Biochemist: The target is an RloB-like protein from Bacteroidota, possibly one domain of it: MIQRKRGYKRETQNNLLRDYKLFAIACEGGKREPQYFRLFEFLSTRIKVDIIEEKIQDEELLQKFETKSAPKWVLDRAVKYIEQEGLIDEDELWFVMDIDRWSLKQIREMINYCLDKPIWNIVLSNPCFEVWLFLHKKENFNNSKSNQCNEFKEEISSFDSEGYNPLNFITLIKDAVINAKALDTNPVNEIPSLKETKVYKLAESILKFVSEKQFTEFVKEKHPQLIKESIKNGKKNKKNISKK

The starting nanobody is: DVQLVESGGGLVQPGGSLRLSCAASGFTVSYSVMGWFRQAPGKEREFIGAIGAFSGKTYYADSEQGRFTISRDNSKNTLYLQMNSLRPEDTAVYYCAKSRRLGARLTSPSDYDYWGQGTLVTVSS

Predicted complex (target, then binder):
Amino acid sequence: MIQRKRGYKRETQNNLLRDYKLFAIACEGGKREPQYFRLFEFLSTRIKVDIIEEKIQDEELLQKFETKSAPKWVLDRAVKYIEQEGLIDEDELWFVMDIDRWSLKQIREMINYCLDKPIWNIVLSNPCFEVWLFLHKKENFNNSKSNQCNEFKEEISSFDSEGYNPLNFITLIKDAVINAKALDTNPVNEIPSLKETKVYKLAESILKFVSEKQFTEFVKEKHPQLIKESIKNGKKNKKNISKK
Amino acid sequence: DVQLVESGGGLVQPGGSLRLSCAASGFTVSYSVMGWFRQAPGKEREFIGAIGAFSGKTYYADSEQGRFTISRDNSKNTLYLQMNSLRPEDTAVYYCAKSRRLGARLTSPSDYDYWGQGTLVTVSS
């Protein structure tokens, strides 16, 4: 498992000149999304990624938010995060959400809240984030029988003998953007149809800060190092478990 | 272009009230941390209070003792400072300010990136 690198000290004081852009991402209920999005910091030193749920330090609110996922609590958590972490108006806040976890009314409530707010963005996947991951590896779903989120989760796990590893996807992100856009039947509607995802919009926003040279260097030099570290850490974790 | 224009200053008697306005353009007031400051002649800019982005929570300097209220009107993209029980020592140029930071507890002039020209408030008998 690749840990998020904390090589860049983020200053919370009012006298800082920042040369990076912060992407704050709310990964509602998913465990794979944080692991995936943290890797973007390796693509460019101009990118920082916060997972909102990991940054809330109020123990009372943290317990409440971890056990609840209603739209009001999700929005309140995001507002608390913005105030606590001192985001600037050039930063971006993204809700990454699975359609299958929410009622249509709840989805519309989130969409309406984000509407016309400069830094507030929402991207949905139908049924879930694994649709986005799938499109890294395949252009379409013609050879997939999956329709429900649990089926996509199993299919994603089958791509790697050791289970899901986001490093096996991130180098294909530009293909994923192309594939997801090609399948998006209604780009202006925030609500995707089955087997569609809007996550490519978040990817496009982040990739604006990644030059072709930086991406090439990541793929050829940094990514192999991270893969080796991931394999080493995976064997270490399995060894520790087997000692019991 | 971010612009802030204060208005509503003038002469008022001690004990009186005055409402200052800050008309904003080039950004949305309710999506920004907005603050009010004042500067008396020969003194540094003094924090009065601020209103948080999105949450709308307000925070005031202890020195105003509940006499001042910050509000906003999103339909007019305007920030307000209601000042009551005015005293001669409230005489100052009053400024509204916008921060690029989105945290609500920004109490220093250095926390703010855009400033209005100011409006003069004179409290005198």
């Amino acid at each position: 498992m690749i840990q998020r690198k904390r090589g860049y000290k983020r200053e919370t004081q009012n006298n800082l000149l920042r040369d990076y852009k912060l992407f704050a991402i709310a990964c509602e209920g998913g465990k794979r999304e944080p692991q995936y999005f943290r890797l973007f910091e390796f693509l460019s030193t101009r990118i920082k990624v916060d997972i909102i749920e990991e940054k809330i330090q109020d123990e009372e609110l943290l317990q409440k938010f971890e056990t609840k996922s209603a739209p009001k609590w999700v929005l309140d958590r995001a507002v608390k995060y913005i105030e606590q972490e001192g985001l600037i108006d050039e930063d971006e806040l993204w809700f990454v959400m699975d359609i299958d976890r929410w009622s249509l009314k709840q989805i519309r409530e989130m969409i309406n809240y984000c509407l016309d707010k400069p830094i507030w963005n929402i991207v949905l996947s139908n049924p879930c984030f694994e649709v986005w991951l799938f499109l890294h590896k395949k252009e379409n779903f013609n050879n997939s029988k999956s329709n429900q989120c649990n089926e996509f989760k199993e299919e994603i796990s089958s791509f790697d003998s050791e289970g899901y590893n986001p490093l096996n996807f991130i180098t294909l992100i530009k293909d994923a953007v192309i594939n997801a856009k090609a399948l998006d039947t209604n780009p202006v509607n925030e609500i995707p149809s089955l087997k569609e995802t809007k996550v490519y919009k978040l990817a496009e926003s982040i990739l604006k800060f990644v030059s072709e040279k930086q991406f090439t260097e990541f793929v050829k030099e940094k990514h192999p190092q991270l893969i080796k570290e991931s394999i080493k850490n995976g064997k270490k974790n399995k060894k520790n478990i087997s000692k019991k | 272009d971010v612009q802030l224009v204060e208005s509503g200053g003038g002469l008022v008697q001690p004990g009186g009230s005055l409402r200052l306005s800050c008309a904003a353009s080039g950004f949305t007031v309710s999506y920004s941390v907005m603050g009010w400051f004042r500067q008396a002649p020969g003194k540094e800019r003094e924090f009065i209070g601020a209103i948080g982005a999105f949450s709308g929570k307000t925070y005031y300097a202890d020195s105003e003792q509940g006499r001042f209220t910050i509000s906003r009107d999103n339909s007019k993209n305007t920030l307000y400072l209601q000042m009551n029980s005015l005293r001669p020592e409230d005489t100052a140029v009053y400024y509204c300010a916008k921060s690029r930071r989105l945290g609500a507890r920004l109490t220093s002039p250095s926390d703010y990136d855009y400033w209005g020209q100011g409006t003069l408030v004179t409290v005198s008998s």

All the binding outcomes and structures we discuss are computed, not measured.

Numbering each chain sequentially, what happens in the first trial, with the binder changes Phe54→Met/Leu102→Tyr?

Structural biologist: Phe54, in CDR2, rests against the target's Ile82, Lys117 and Trp120. Leu102, in CDR3, contacts target Ile82, Leu87, Ile88 and Asp89, with a backbone hydrogen bond to Leu87. Predicted affinity decreases. The variant has no reliable pose, and this trial cannot separate the two changes.

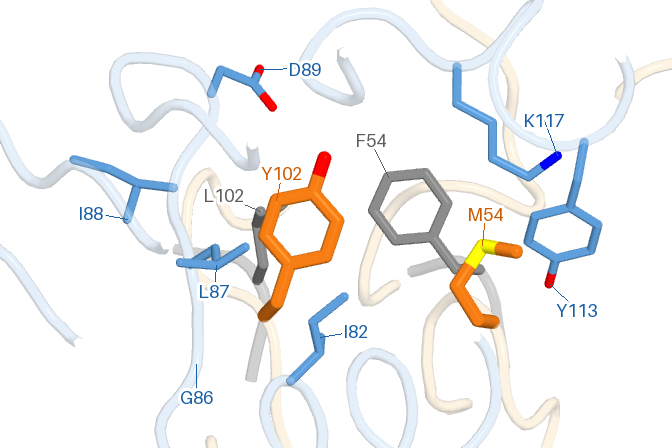
Phe54→Met/Leu102→Tyr near target Ile82, Leu87 and Lys117, with old side chains gray, new ones orange and target residues blue. Dashes in these pictures mark polar contacts in a single prediction; some don't hold up in repeat predictions, and the text doesn't count them.

Biochemist: What about Phe54→Met alone, on the starting design?

Structural biologist: Replacing just the ring against target Ile82, Lys117 and Trp120 is predicted to weaken binding. Placement is again uncertain, but flexible methionine may substitute poorly for a flat ring. The start remains the current lead.

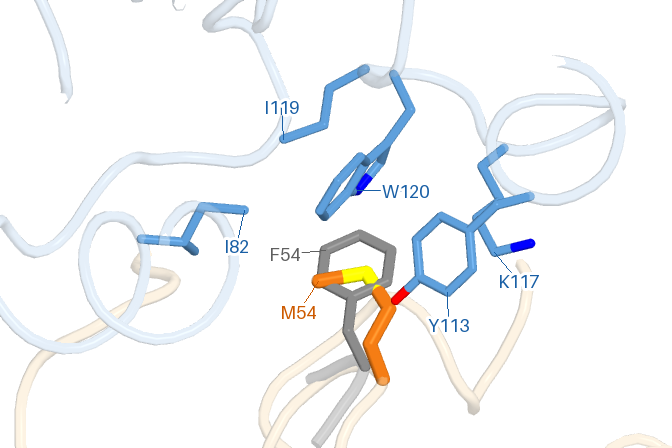
Phe54→Met laid onto the earlier pose, beside target Ile82, Lys117 and Trp120.

Biochemist: And Phe54→Tyr?

Structural biologist: This adds a hydroxyl to that same ring, and computed binding goes up. Tyr54 keeps target Ile82 and Trp120 and touches Val79 in place of Lys117. Retaining a six-membered aromatic ring probably suits this hydrophobic patch. This becomes the current lead.

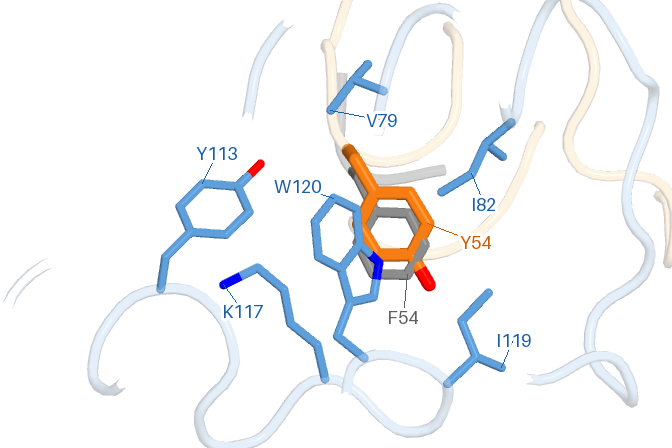
Phe54→Tyr with target Val79, Ile82 and Trp120.

Biochemist: What does Gly103→Asn do in CDR3?

Structural biologist: The glycine only grazes target Ile82, Glu83, Gly86 and Leu87. The predicted effect is positive. Asn103 settles against Glu83 and Gly86, perhaps filling space where the target's helix gives way to a loop. It is carried forward with Tyr54.

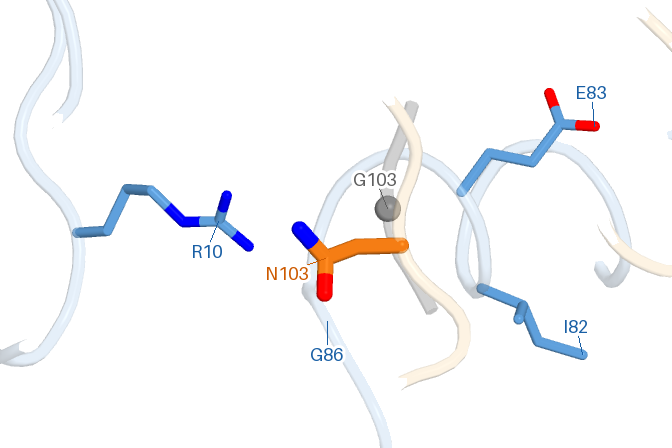
Gly103→Asn beside target Ile82, Glu83 and Gly86.

Biochemist: How does Arg100→Gln fare in the same loop?

Structural biologist: Arg100 forms salt bridges with target Asp89 and Glu90, touches Leu16, and makes a backbone hydrogen bond with Asp89. Predicted affinity decreases sharply. The binder shifts, and Gln100 retains only the backbone bond. A neutral amide cannot form salt bridges, which suggests this acidic loop needs a positive partner. Arg100 stays.

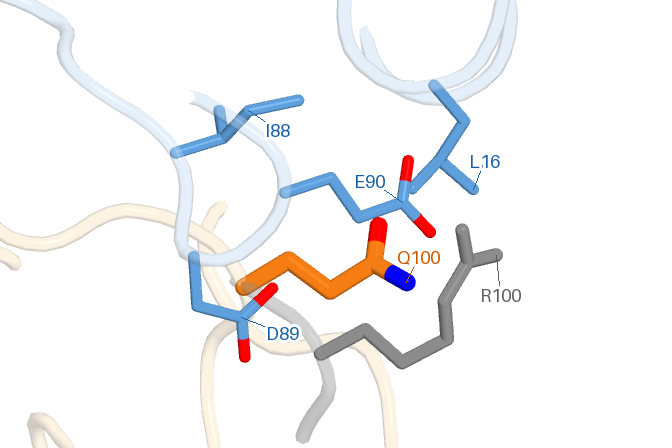
Arg100→Gln with target Leu16, Asp89 and Glu90.

Biochemist: What happens with Tyr54→His?

Structural biologist: In the current lead, Tyr54 lies against target Ile82, Lys117 and Trp120 and hydrogen bonds to Trp120. Computed binding goes down a long way, and no dependable pose emerges. Histidine is aromatic, but may be too small and polar for this patch, so Tyr54 is kept.

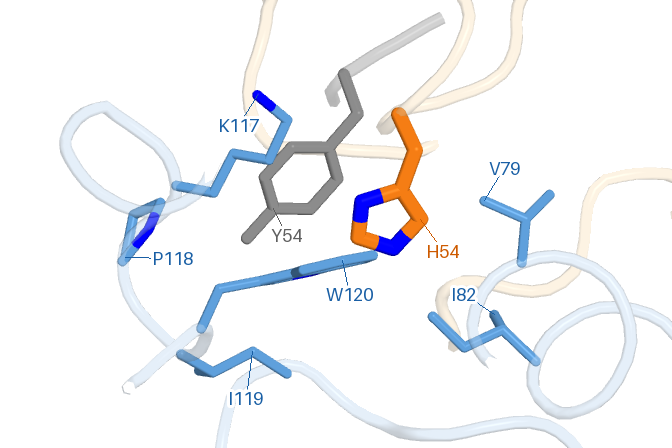
Tyr54→His near target Ile82, Lys117 and Trp120.

Biochemist: And the pair Leu102→Phe/Asn103→Leu?

Structural biologist: Leu102 sits against target Ile82 and the stretch from Leu87 to Asp89, while Asn103 touches Glu83 and Gly86. Together, their replacement has a negative predicted effect. Phe102 keeps the old contacts and adds target Ile119, and binder Arg101 gains target Ile88, but Leu103 touches only Gly86. Losing a polar neighbor for Glu83 might outweigh the extra packing, though neither change is isolated. Both are dropped.

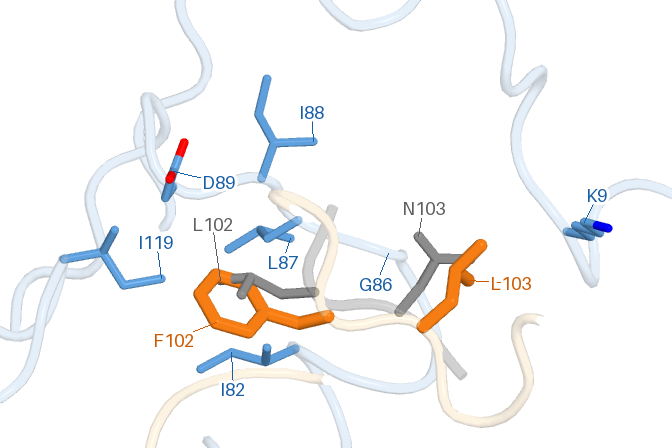
Leu102→Phe/Asn103→Leu among target Ile82, Gly86, Leu87 and Ile119.

Biochemist: What comes of Tyr31→Asp/Ala104→Tyr?

Structural biologist: Tyr31, in CDR1, leans on the target loop of Asp116, Lys117 and Pro118. Ala104, in CDR3, shares a backbone hydrogen bond with target Glu83. The pair is predicted to weaken binding. Asp31 hardly reaches its loop, whereas Tyr104 keeps the bond and adds packing against Glu83. The lost ring at 31 is a plausible cause, but either change could contribute. The current lead stands.

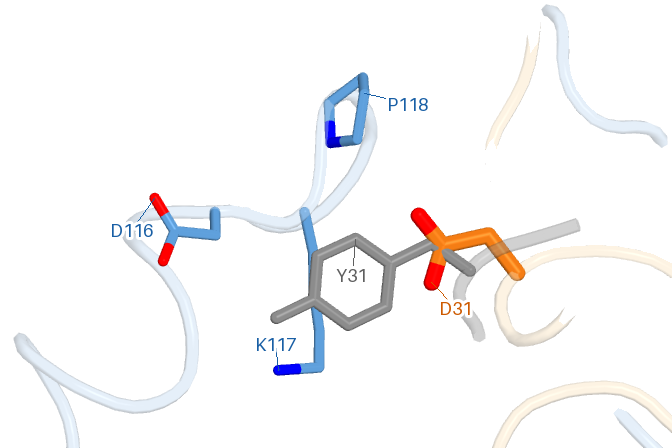
Tyr31→Asp opposite target Asp116, Lys117 and Pro118.

Biochemist: How about Leu102→Arg?

Structural biologist: The leucine has three nonpolar target neighbors, Ile82, Leu87 and Ile88, alongside Asp89. The predicted effect is strongly negative. There is no trustworthy pose to inspect, but burying a charge among those side chains is probably costly, even with an acid nearby. Leu102 remains.

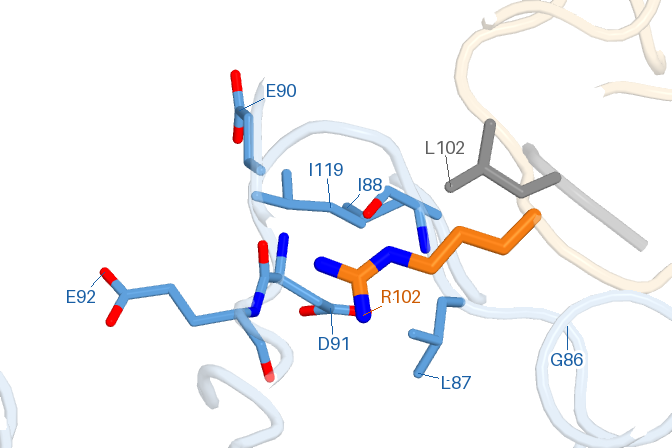
Leu102→Arg laid onto the earlier pose, near target Leu87, Ile88, Glu90 and Ile119.

Biochemist: And Leu102→Asp/Asn103→Asp?

Structural biologist: Leu102 occupies that same largely nonpolar site, with Asn103 beside target Glu83 and Gly86. Predicted affinity decreases greatly, and the binder cannot be placed with confidence. Two carboxylates could be repelled by target Glu83 and Asp89, and leucine's packing would likely be lost. Their separate effects are unknown, and neither is kept.

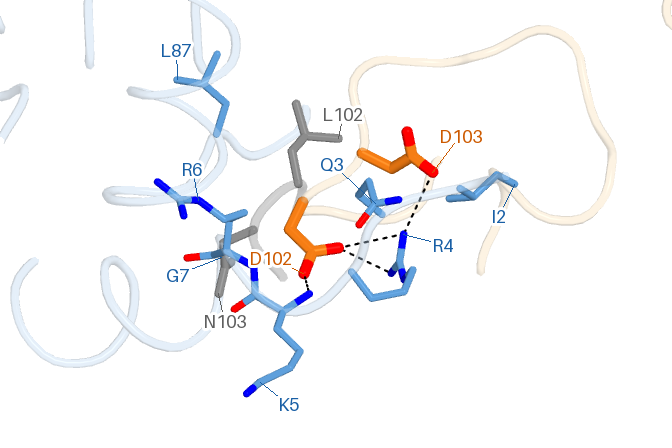
Leu102→Asp/Asn103→Asp with target Arg4, Lys5, Arg6 and Leu87.

Biochemist: What does Tyr31→Gly do?

Structural biologist: It removes the side chain lying on target Asp116, Lys117 and Pro118. Computed binding goes down. Gly31 makes no persistent contact and the pose moves, so the ring probably helps brace the binder, although glycine may also loosen CDR1. Tyr31 stays.

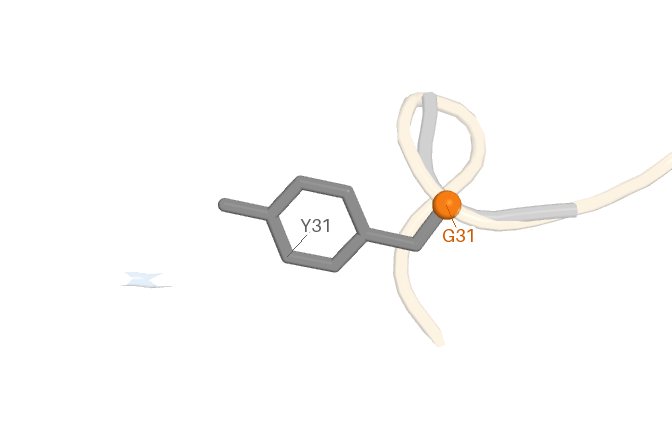
Tyr31→Gly with the old binder laid onto the new pose and no target residue close enough to draw.

Biochemist: What about Gly52→Asn/Leu102→Tyr?

Structural biologist: Gly52, in CDR2, has no lasting target contact, while Leu102 meets target Ile82, Leu87, Ile88 and Asp89. This combination is predicted to strengthen binding. In a shifted pose, Asn52 hydrogen bonds to target Glu83. Tyr102 preserves leucine's contacts, including the backbone bond to Leu87, reaches Ile119 and hydrogen bonds to Asp89. Tyrosine plausibly suits a nonpolar site with an acidic rim, but neither change can take the credit alone. Both join the current lead.

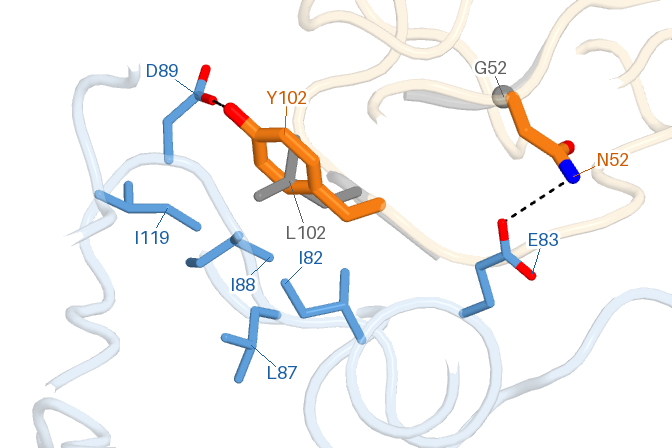
Gly52→Asn/Leu102→Tyr with target Glu83, Leu87, Asp89 and Ile119.

Biochemist: How does Ala104→Arg turn out?

Structural biologist: Ala104 now nestles against target Glu83 as well as bonding to its backbone. The predicted effect is negative. Despite their opposite charges, Arg104 only brushes Glu83, and the backbone bond is gone. Close backbone approach may matter more here than charge, so alanine is retained.

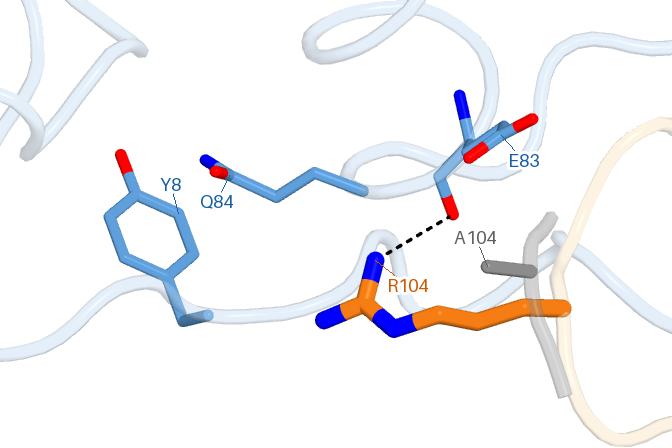
Ala104→Arg near target Tyr8, Glu83 and Gln84.

Biochemist: And Tyr54→Phe in this background?

Structural biologist: Tyr54 contacts target Ile82, Lys117 and Trp120, with a hydrogen bond to Trp120. Predicted affinity increases. The pose adjusts, and Phe54 gives up that bond but adds target Val79 and Ile119. The earlier preference is reversed, perhaps because the changes at 52, 102 and 103 let the plain ring sit more snugly. This is now the current lead.

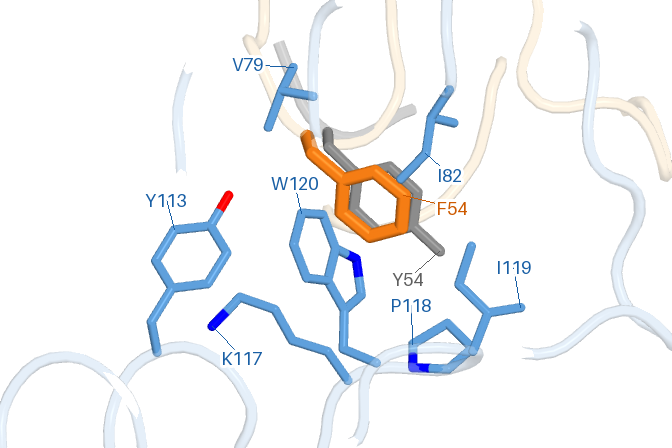
Tyr54→Phe among target Val79, Ile82, Lys117, Ile119 and Trp120.

Biochemist: What happens with Phe54→Ile?

Structural biologist: The ring spans target Val79, Ile82, Lys117, Ile119 and Trp120. With isoleucine, computed binding goes down steeply. Ile54 reaches only Val79 and Ile82, and the binder moves. Its Tyr31 gains target Asp116, but its Asn52 and Ser55 lose their hydrogen bonds to target Glu83. A short, branched side chain apparently cannot cover the patch or hold its neighbors in position.

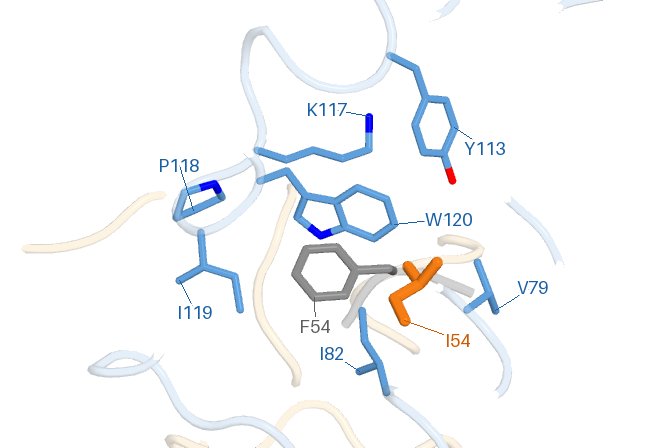
Phe54→Ile with target Val79, Ile82, Ile119 and Trp120.

Biochemist: Which design is best overall?

Structural biologist: The one carrying Gly52→Asn/Leu102→Tyr/Gly103→Asn, with phenylalanine at 54 as in the start. Its predicted binding is far stronger than the starting design's, and its interface is modelled with confidence.

Its sequence is: DVQLVESGGGLVQPGGSLRLSCAASGFTVSYSVMGWFRQAPGKEREFIGAINAFSGKTYYADSEQGRFTISRDNSKNTLYLQMNSLRPEDTAVYYCAKSRRYNARLTSPSDYDYWGQGTLVTVSS

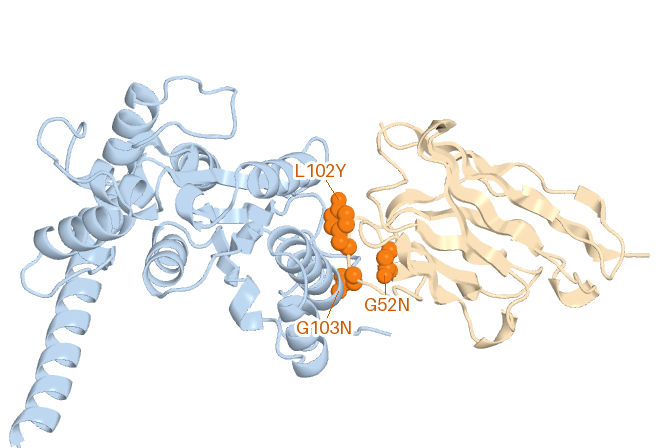
The whole final complex, with the target pale blue, the binder pale orange and side chains that differ from the start as orange spheres.

Biochemist: So what does this target want from a binder?

Structural biologist: The predictions favor two hydrophobic anchors with polar contacts around them. Binder position 54 prefers a six-membered aromatic ring against target Ile82 and Trp120, with the choice of phenylalanine or tyrosine depending on the other residues. Position 102 suits a bulky, uncharged side chain along target Leu87 to Asp89, and does best as tyrosine paired with Asn52.

Around these, the binder's Lys98 and Arg100 supply positive charge for target Asp89 and Glu90. Its Asn52, Ser55 and Ala104 backbone hydrogen bond to target Glu83, its Asn103 sits against target Gly86, and its Tyr31 ring covers target Lys117 and Pro118.

The predictions disfavor methionine, histidine or isoleucine at 54, neutral glutamine at 100, arginine at 102 or 104, paired acids at 102 and 103, and removing the ring at 31.